Reading a minibinder's interface with D-galacturonate reductase

Our starting design is a 71-residue helical minibinder that sits against a site made mostly of loops on D-galacturonate reductase from Hypocrea jecorina. Nothing here is measured: every structure and every outcome is a computed prediction.

Target sequence: MVATSFKLNNGLEIPAVGLGTWQSKAGEVKAAVSYALQIGYKLIDGAYCYGNEDEVGEGLKEAFAAGVKREDIFVVTKIWATYNTRVVLGLDKSLRSLGLDYVDLLLVHWPVLLNPEGNHDKFPTLPDGKRDVIWDYNHVDGWKQMEAVLATGKTKSIGVSNYSKKYLEQLLPHATVIPAVNQIENHPSLPQQEIVDFCKEKGIHIMAYSPLGSTGSPLMSADPVVKIAEKKGISPTTVLLSYHVNRGSTVLAKSVTPARIKANLEIVDLDDEDMKLLNDYSNDLASKGELKRYVYPPFGIDFGFPDKS

Starting design: MKDLSKRELDIAQLKTAIDELEEGNEFAWYFYMDEDNPAFEIYNSYLDDDFDEEDIERLIEELKKLLKELE

The predicted pose of the binder on its target:
């Protein structure tokens, strides 16, 4: 039996499947969000940085008008790197665009500070083209601001995104609120098993982004994925999404195409033999130095991921 | 440190985004610019669920053409 939700360390529940909105084509986001919620999606993943929270908000409003209840869905947003010292301000901007009084989960998007007094709201840029990073920023101090935002009632949960085991080890001894979530790039070519295991040990839930990898990714034609798809009579996409739920993670799928949005809601049971095939593939890639990370911001920061150190 | 004009900022962001795309960092460029940059409309026209490697090559060519016009 495949899980439809997971319990967070604060007693709330998070859906197993959500709609991602990163890089969704402008002009199509409203319809995608509204459709997804009306056909049964319970989680929408957004962020201030994506530049589309106004369209997400319009989709939410349309879905609410169609009978979707706010309390039945889980909305995620993220504090962008220029707002890590101004968390309430960043959250207020997202809430205004979303048309909401609260979100269910607020994440630190990346553990870095870009100059909030720089020359651009999201991507402050030095004359040589490099990102304007504040090098003496301590991400533990940023978390203290996240902890304080809970008292406002504007978010029900707080968590992190893109935190390595190293960054979590730096954070946790000083945290009075344990992150509910760590949202990371996650797929069989980047299983991140050390981070996943550490988070499970600490009661931190994993949300997987880029579950299909990337453009031109070999995952869709990888032998274990094709073999499982044929055995179960399902698509390679369904295998890759089901991998996450079967290992205890929430998975985020991005699409603006109605047929794909509908198809991505289907999660199937993967038995021990199926999961072994996927894990053996991951271990083989690791042994050959062939793990592949697709999302890494070129800020000149070492975020502590073993495959990038 | 010299302040960048809006035009100089747009050019600096675009140059770096092109460099990242050429190096095969297909998502890293997204961390350099947004809808405030004149390149956004070119980028947005390429977004769809079927975006592929040939699209990336065409995107790079169009961004370079825009860069030449802005410079």
């Amino acid at each position: 039996m495949v899980a439809t939700s997971f319990k967070l360390n604060n007693g709330l529940e998070i859906p197993a499947v959500g709609l991602g909105t990163w890089q969704s084509k402008a002009g199509e986001v409203k319809a995608a969000v509204s459709y997804a919620l009306q056909i049964g999606y319970k989680l929408i993943d957004g962020a201030y940085c994506y530049g589309n929270e106004d369209e997400v908000g319009e989709g939410l409003k349309e879905a609410f008008a169609a009978g979707v209840k706010r309390e039945d869905i889980f909305v995620v947003t993220k504090i962008w790197a220029t707002y890590n010292t101004r968390v309430v301000l960043g959250l207020d901007k997202s809430l205004r665009s979303l048309g909401l009084d609260y979100v269910d989960l607020l994440l630190v998007h990346w553990p870095v500070l870009l100059n909030p007094e720089g020359n651009h709201d999201k991507f402050p840029t030095l004359p040589d083209g490099k990102r304007d990073v504040i090098w003496d920023y301590n991400h533990v101090d940023g978390w203290k601001q996240m902890e304080a935002v809970l008292a406002t009632g504007k978010t029900k949960s707080i968590g992190v995104s893109n935190y390595s085991k190293k960054y979590l080890e730096q954070l946790l001894p000083h945290a009075t609120v344990i992150p509910a979530v760590n949202q990371i790039e996650n797929h069989p070519s980047l299983p991140q098993q050390e981070i996943v295991d550490f988070c499970k040990e600490k009661g931190i839930h994993i949300m997987a982004y880029s579950p299909l990898g990337s453009t031109g990714s070999p995952l869709m034609s990888a032998d274990p994925v094709v073999k499982i798809a044929e055995k179960k009579g399902i698509s390679p996409t369904t295998v890759l999404l089901s991998y996450h739920v079967n290992r205890g993670s929430t998975v985020l799928a991005k699409s603006v195409t109605p047929a794909r949005i509908k198809a991505n809601l289907e999660i199937v049971d993967l038995d021990d033999e199926d999961m072994k095939l996927l894990n053996d593939y991951s271990n083989d890639l690791a042994s050959k130095g062939e793990l592949k990370r697709y999302v890494y911001p070129p800020f000149g920061i070492d975020f502590g991921f073993p495959d990038k150190s | 440190m010299k302040d960048l004009s809006k035009r100089e900022l747009d050019i600096a962001q675009l140059k770096t985004a092109i460099d990242e795309l050429e190096e095969g960092n297909e998502f890293a460029w997204y961390f350099y610019m947004d809808e405030d940059n004149p390149a956004f409309e070119i980028y947005n026209s390429y977004l769809d669920d079927d975006f592929d490697e040939e699209d990336i090559e065409r995107l790079i060519e169009e961004l370079k053409k825009l860069l030449k016009e802005l410079e």

The binder's second helix lays F27, Y30 and F31 against a largely aromatic surface that includes the target's W22, W80, Y294 and F299. On one flank, the binder's L9 rests on the target's H120 and T125. On the other, the binder's D49 and D50 meet the target's R260. Each candidate is made from the current lead, the best design so far, and compared with it.

Would you call A12T, Q13L and L47Q, taken together, a gain or a loss for binding?

Result: Seemingly a large loss, as predicted. In the first helix, T12 stays marginal and L13 settles on the target's T125. Loop residue Q47 lies against the target's Q23 and K25, as leucine did. The binder's E26 loses a hydrogen bond to the target's T215 backbone, but these modest changes hardly explain the drop.

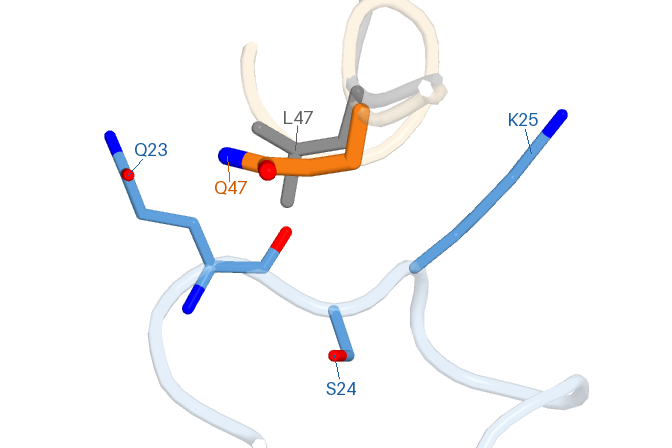
L47Q beside the target's Q23, S24 and K25, with the old side chain gray, the new one orange and target residues blue. Here and below, any dashes link polar atoms that lie close in one sampled model; the text counts only contacts that most of the models share.

Suppose we drop L9F from the panel. Would we miss a better binder?

Result: Yes, keep it; it is predicted to bind better. Phenylalanine retains leucine's contacts with the target's H120 and T125, and its broad ring probably covers that loop more fully. The binder's Q13 also gains a hydrogen bond to the target's R131, and its I56 reaches the target's T215. This becomes the current lead.

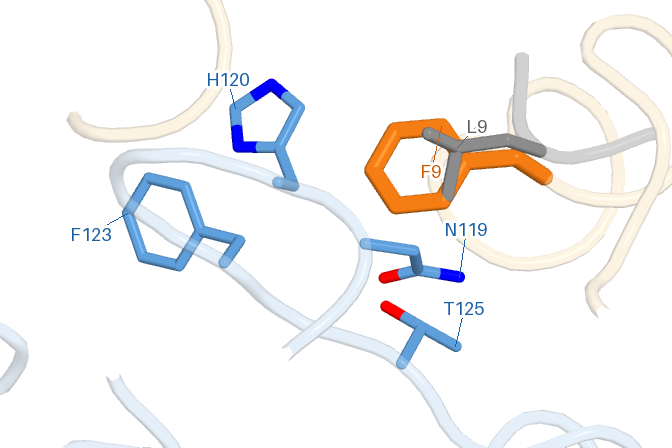
L9F with the target's N119, H120, F123 and T125.

May I ask whether the combination of Q13E, T16I and N44E is bad news for binding?

Result: Yes, very bad news in the prediction. No dependable placement of the binder emerges. Previously, Q13 hydrogen-bonded to the target's R131, T16 only grazed the surface, and N44, in the third helix, bonded to the target's A26 backbone. Glutamate cannot donate a hydrogen bond as an amide can, which may matter, but no mutation can be singled out.

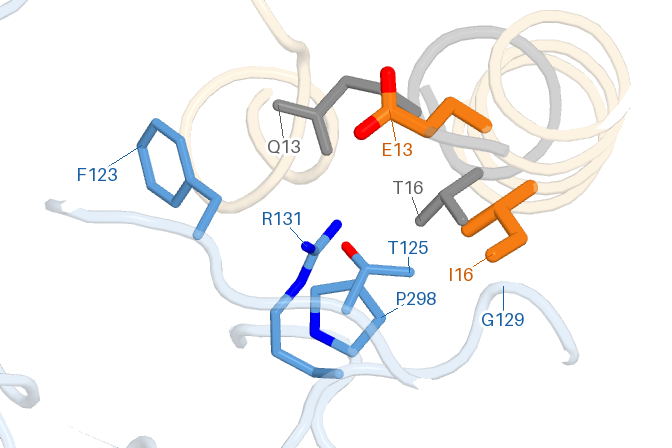
Q13E and T16I near the target's F123, T125, G129, R131 and P298.

In your view, is F27E a gain or a loss?

Result: A large predicted loss. In the current lead, F27 lies deeper in the aromatic surface than at the start, in a pocket formed by the target's W80, F123 and V295 through F299. Glutamate instead hydrogen-bonds to the target's S214, and the binder shifts, bringing its F31 against the target's W80. A charged group is presumably too costly to bury where the ring was.

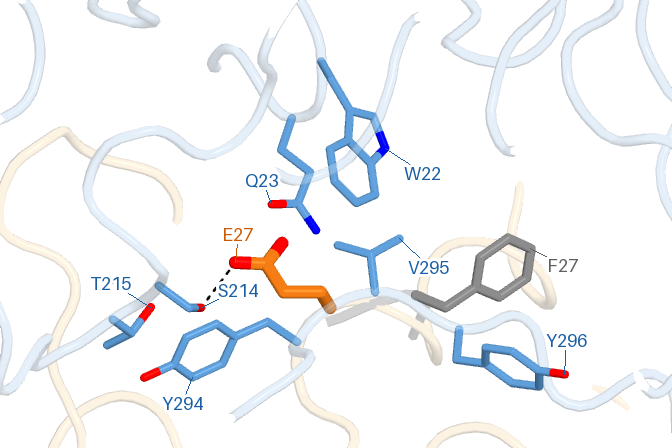
F27E with the target's W22, S214, Y294 and V295.

If we set E26Q aside, do we miss a better binder?

Result: No, it is expected to bind about the same. In the second helix, glutamine keeps glutamate's hydrogen bond to the target's S214 and its packing and backbone bond with the target's Y294. The charge appears dispensable here, and we retain E26.

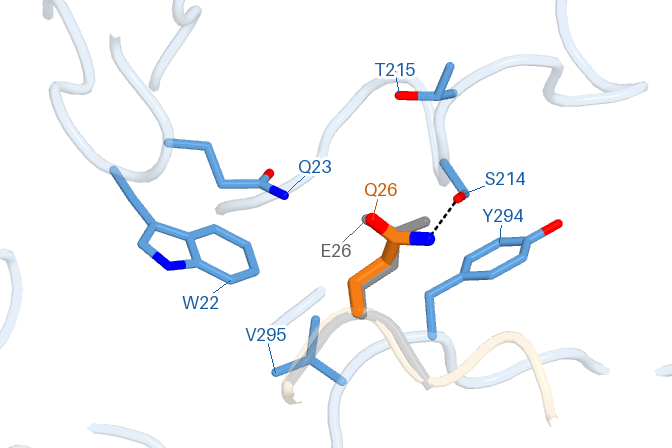
E26Q with the target's S214, T215 and Y294.

Is W29L bad news for the binder?

Result: Yes, predicted binding falls sharply. Tryptophan, in the second helix, rested on the target's Q23; with leucine, the binder has no reliable modelled position. Losing the broad ring may matter in this particular sequence, though that contact alone scarcely accounts for so much.

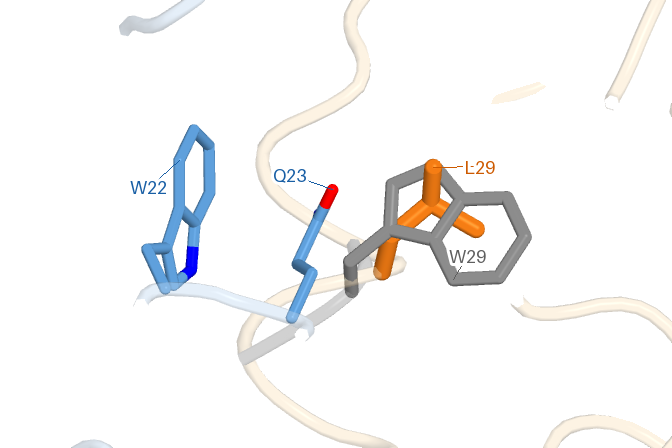
W29L beside the target's W22 and Q23.

Would you kindly judge W29L, Y30M and Y32F together: gain or loss?

Result: Seemingly a gain in predicted binding. Y30 lay against the target's W22, C49 and Y50 and hydrogen-bonded to its H109. Methionine gives up H109 but keeps the others and adds W80, plausibly because a flexible, nonpolar chain fits well among rings. L29 only brushes the target's Q23, and position 32 has no lasting contact before or after.

Elsewhere, the binder's F27 gains the target's W110, and its Y43 bonds to the target's Q23. Evidently the effect of W29L depends on its company, though we cannot separate the contributions of Y30M and Y32F. All three mutations enter the current lead.

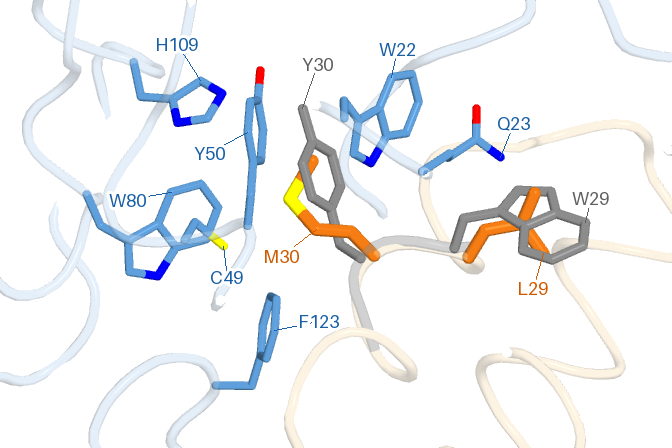
Y30M and W29L with the target's W22, Q23, C49, Y50, W80 and H109.

Would dropping A12G from the panel cost us a better binder?

Result: No, modelled binding is about the same. Alanine, in the first helix, only skims the target's T125 and G129, and glycine makes no regular contact. The methyl group apparently contributes little, and A12 stays.

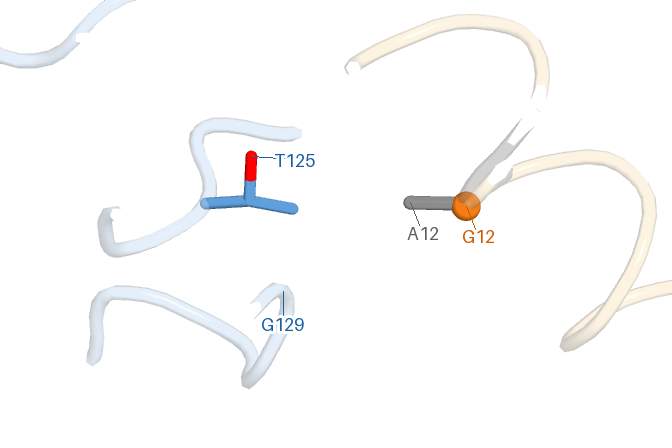
A12G near the target's T125 and G129.

If you don't mind my asking, are Q13M, F27E and M33L together bad news?

Result: Yes, predicted binding declines. M13 trades the hydrogen bond to the target's R131 for contact with its T125. E27 again leaves the pocket for the target's S214, while L33 loses methionine's hold on the target's Q23 and Y50. F27E is a likely contributor, given its effect alone.

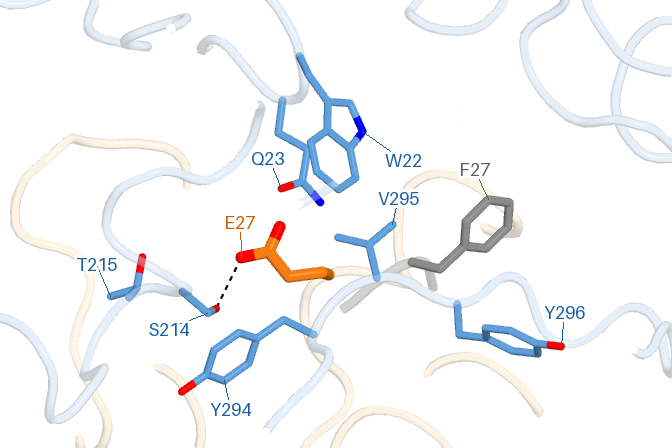
F27E with the target's W22, S214, Y294 and V295.

What do you make of F31G, a gain or a loss?

Result: A loss, the prediction suggests. One helical turn beyond the binder's F27, this ring packs against the target's F123 and P298; glycine hardly reaches F123. Removing the ring probably uncovers nonpolar surface, and glycine may also loosen the helix.

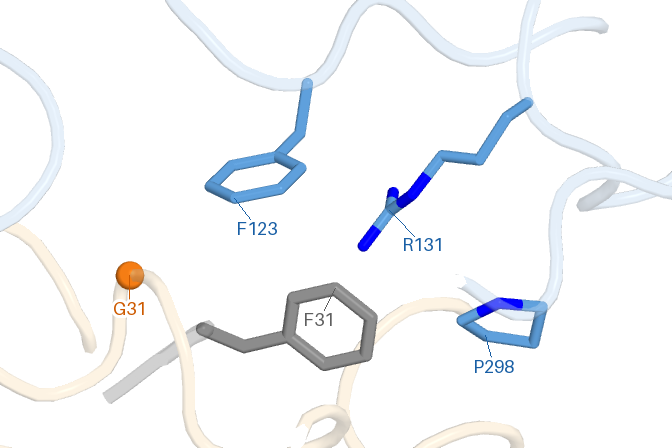
F31G with the target's F123, R131 and P298.

Say we leave I56L out. Are we passing over a better binder?

Result: No, predicted binding hardly changes. Both side chains touch the target's T215 from the fourth helix, so either nonpolar shape seems to serve. We keep I56.

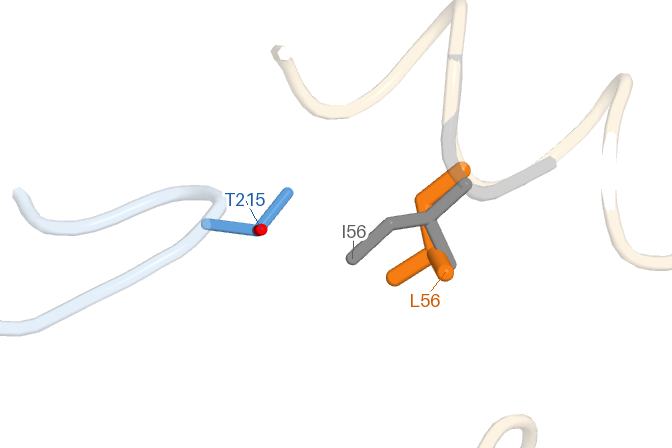
I56L beside the target's T215.

Do Q13M, F27E and D34P together spell bad news?

Result: Yes, binding is predicted to be far weaker. M13 lies against the target's F123 and R131 without the former hydrogen bond. In the loop after the second helix, P34 touches the target's H120 and F123 but cannot bond to H120 as aspartate did. E27 again turns to the target's S214, and the new packing apparently cannot compensate.

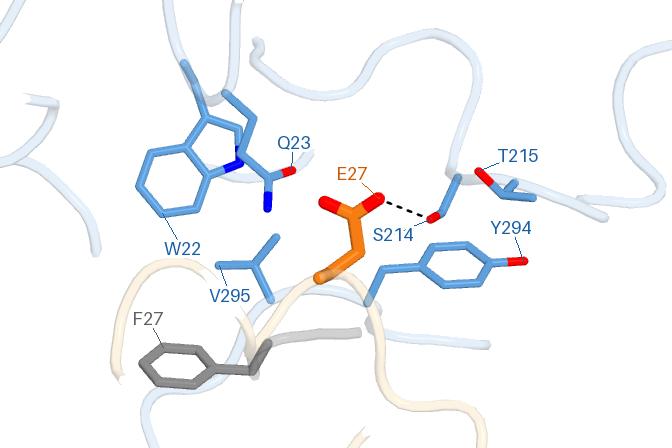
F27E with the target's S214 and Y294, the old binder laid onto the new pose.

Where would you put F9M, E26Q and F27E together, among gains or losses?

Result: Among the large losses, by prediction. M9 keeps the target's N119 and H120 but lets go of F123 and T125. Q26 loses the bonds that glutamate makes to the target's T215 and Y294 in this lead, and E27 retains only the V295 to P297 stretch of the target's pocket. Since E26Q alone was neutral in an earlier lead, its lost bonds may reflect the other mutations.

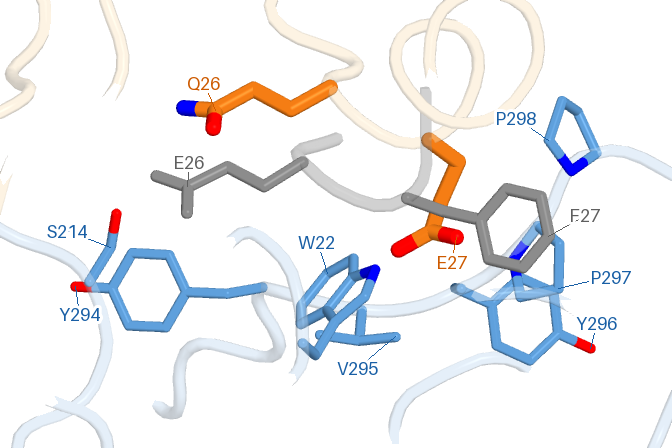
F27E and E26Q with the target's S214, Y294, V295, Y296 and P297.

Suppose we discard the candidate with E20D, D34G and D49Q. Would we miss a better binder?

Result: No, drop it; predicted binding declines. D20 still touches the target's P298, but G34 loses the hydrogen bond to its H120. The binder's D49 was bonded into the target's S255 to T257 loop and to R260, whereas glutamine makes no persistent contact. A short carboxylate probably suits that cluster of hydrogen-bond donors, though D49Q is not tested alone.

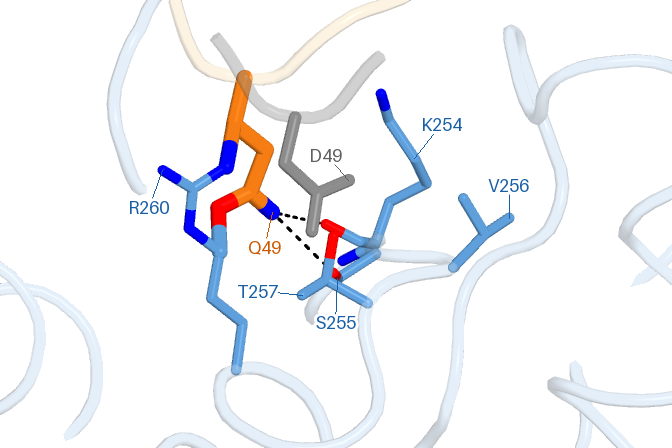
D49Q with the target's S255, V256, T257 and R260.

May I ask whether F9M, Q13M and F27E together are bad news?

Result: Yes, the predicted loss is large. M9 again gives up the target's F123 and T125, and M13 exchanges the bond to its R131 for contact with H120 and F123. E27 keeps only the target's P297. A new salt bridge between the binder's E20 and the target's R131 seemingly cannot make up for the missing rings.

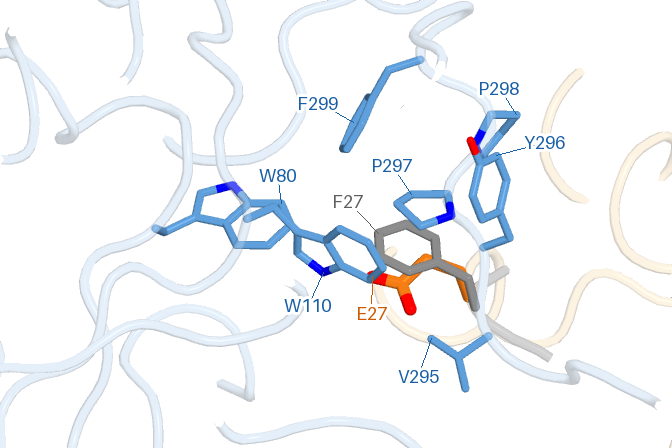
F27E with the target's W80, W110 and V295 through F299.

Would you count Q13V, L29F and F31K together as a gain or a loss?

Result: Seemingly a loss in modelled binding. V13 cannot hydrogen-bond to the target's R131, while F29 makes fuller contact with its Q23 than leucine did. K31 keeps the target's F123 but loses P298 and brings a positive charge close to R131. Repulsion is a plausible contributor, although the mutations cannot be separated.

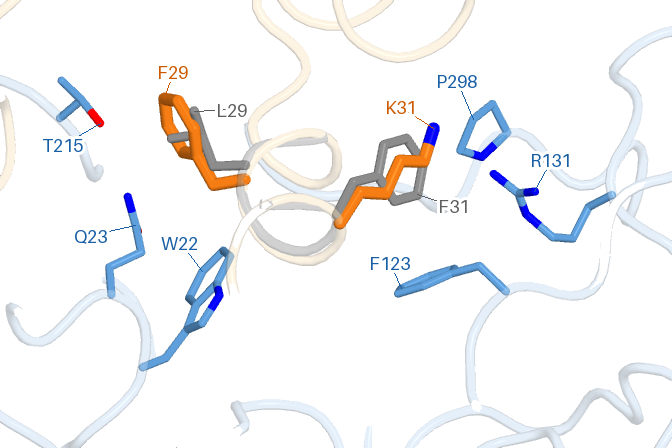
F31K and L29F with the target's Q23, F123, R131 and P298.

If M30V comes off the panel, do we miss a better binder?

Result: No, binding is expected to weaken. Methionine reaches the target's W22, C49, Y50 and W80, whereas valine touches only its F123. Tyrosine also reached most of that group, so length appears to matter here, and a short, branched side chain falls short.

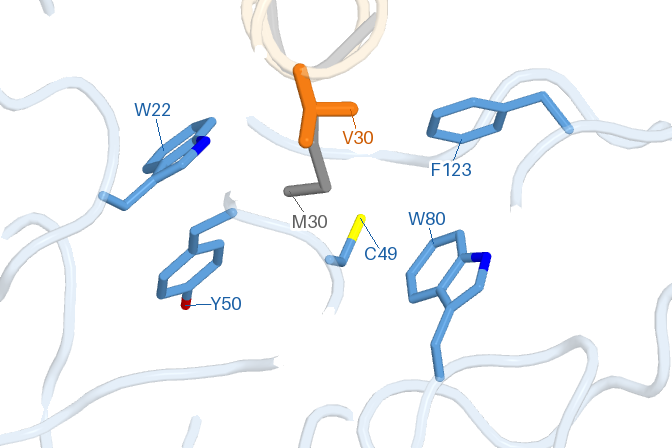
M30V with the target's W22, C49, Y50, W80 and F123.

The best design overall therefore carries L9F, W29L, Y30M and Y32F. It is predicted to bind far better than the start, and its modelled interface is well defined.

Final design: MKDLSKREFDIAQLKTAIDELEEGNEFALMFFMDEDNPAFEIYNSYLDDDFDEEDIERLIEELKKLLKELE

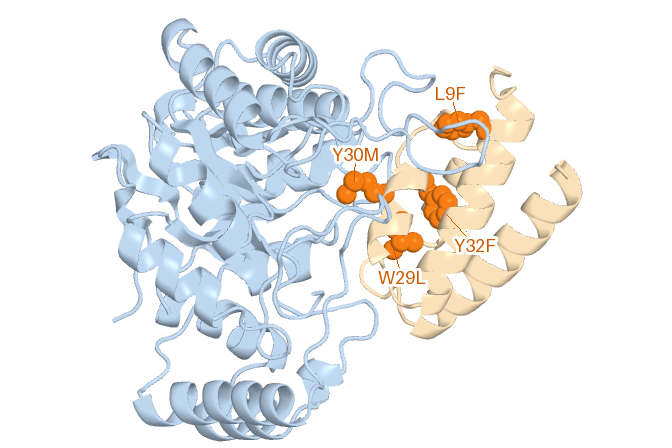
The whole final complex, with the target pale blue, the binder pale orange and side chains that differ from the start as orange spheres.

So what does this target want from a binder? The predictions favor a nonpolar core on the second helix: phenylalanine at 27 among the target's W80, W110, F123 and V295 through F299; a long side chain such as methionine at 30, reaching the target's W22, C49, Y50 and W80; and a ring at 31 over the target's F123 and P298. They also favor phenylalanine at binder position 9, against the target's loop around H120 and T125.

Around that core, the favored design keeps polar links from the binder's Q13, D34, N44 and D49 to the target's R131, H120, A26 and S255 to R260 region, respectively, although these positions are only changed in combinations. Binder positions 12, 26 and 56 tolerate the small changes tried, while leucine at 29 depends on its neighbors. The predictions argue against glutamate at 27 above all, against shortening 30 or 31, and, more tentatively, against a positive charge beside the target's R131.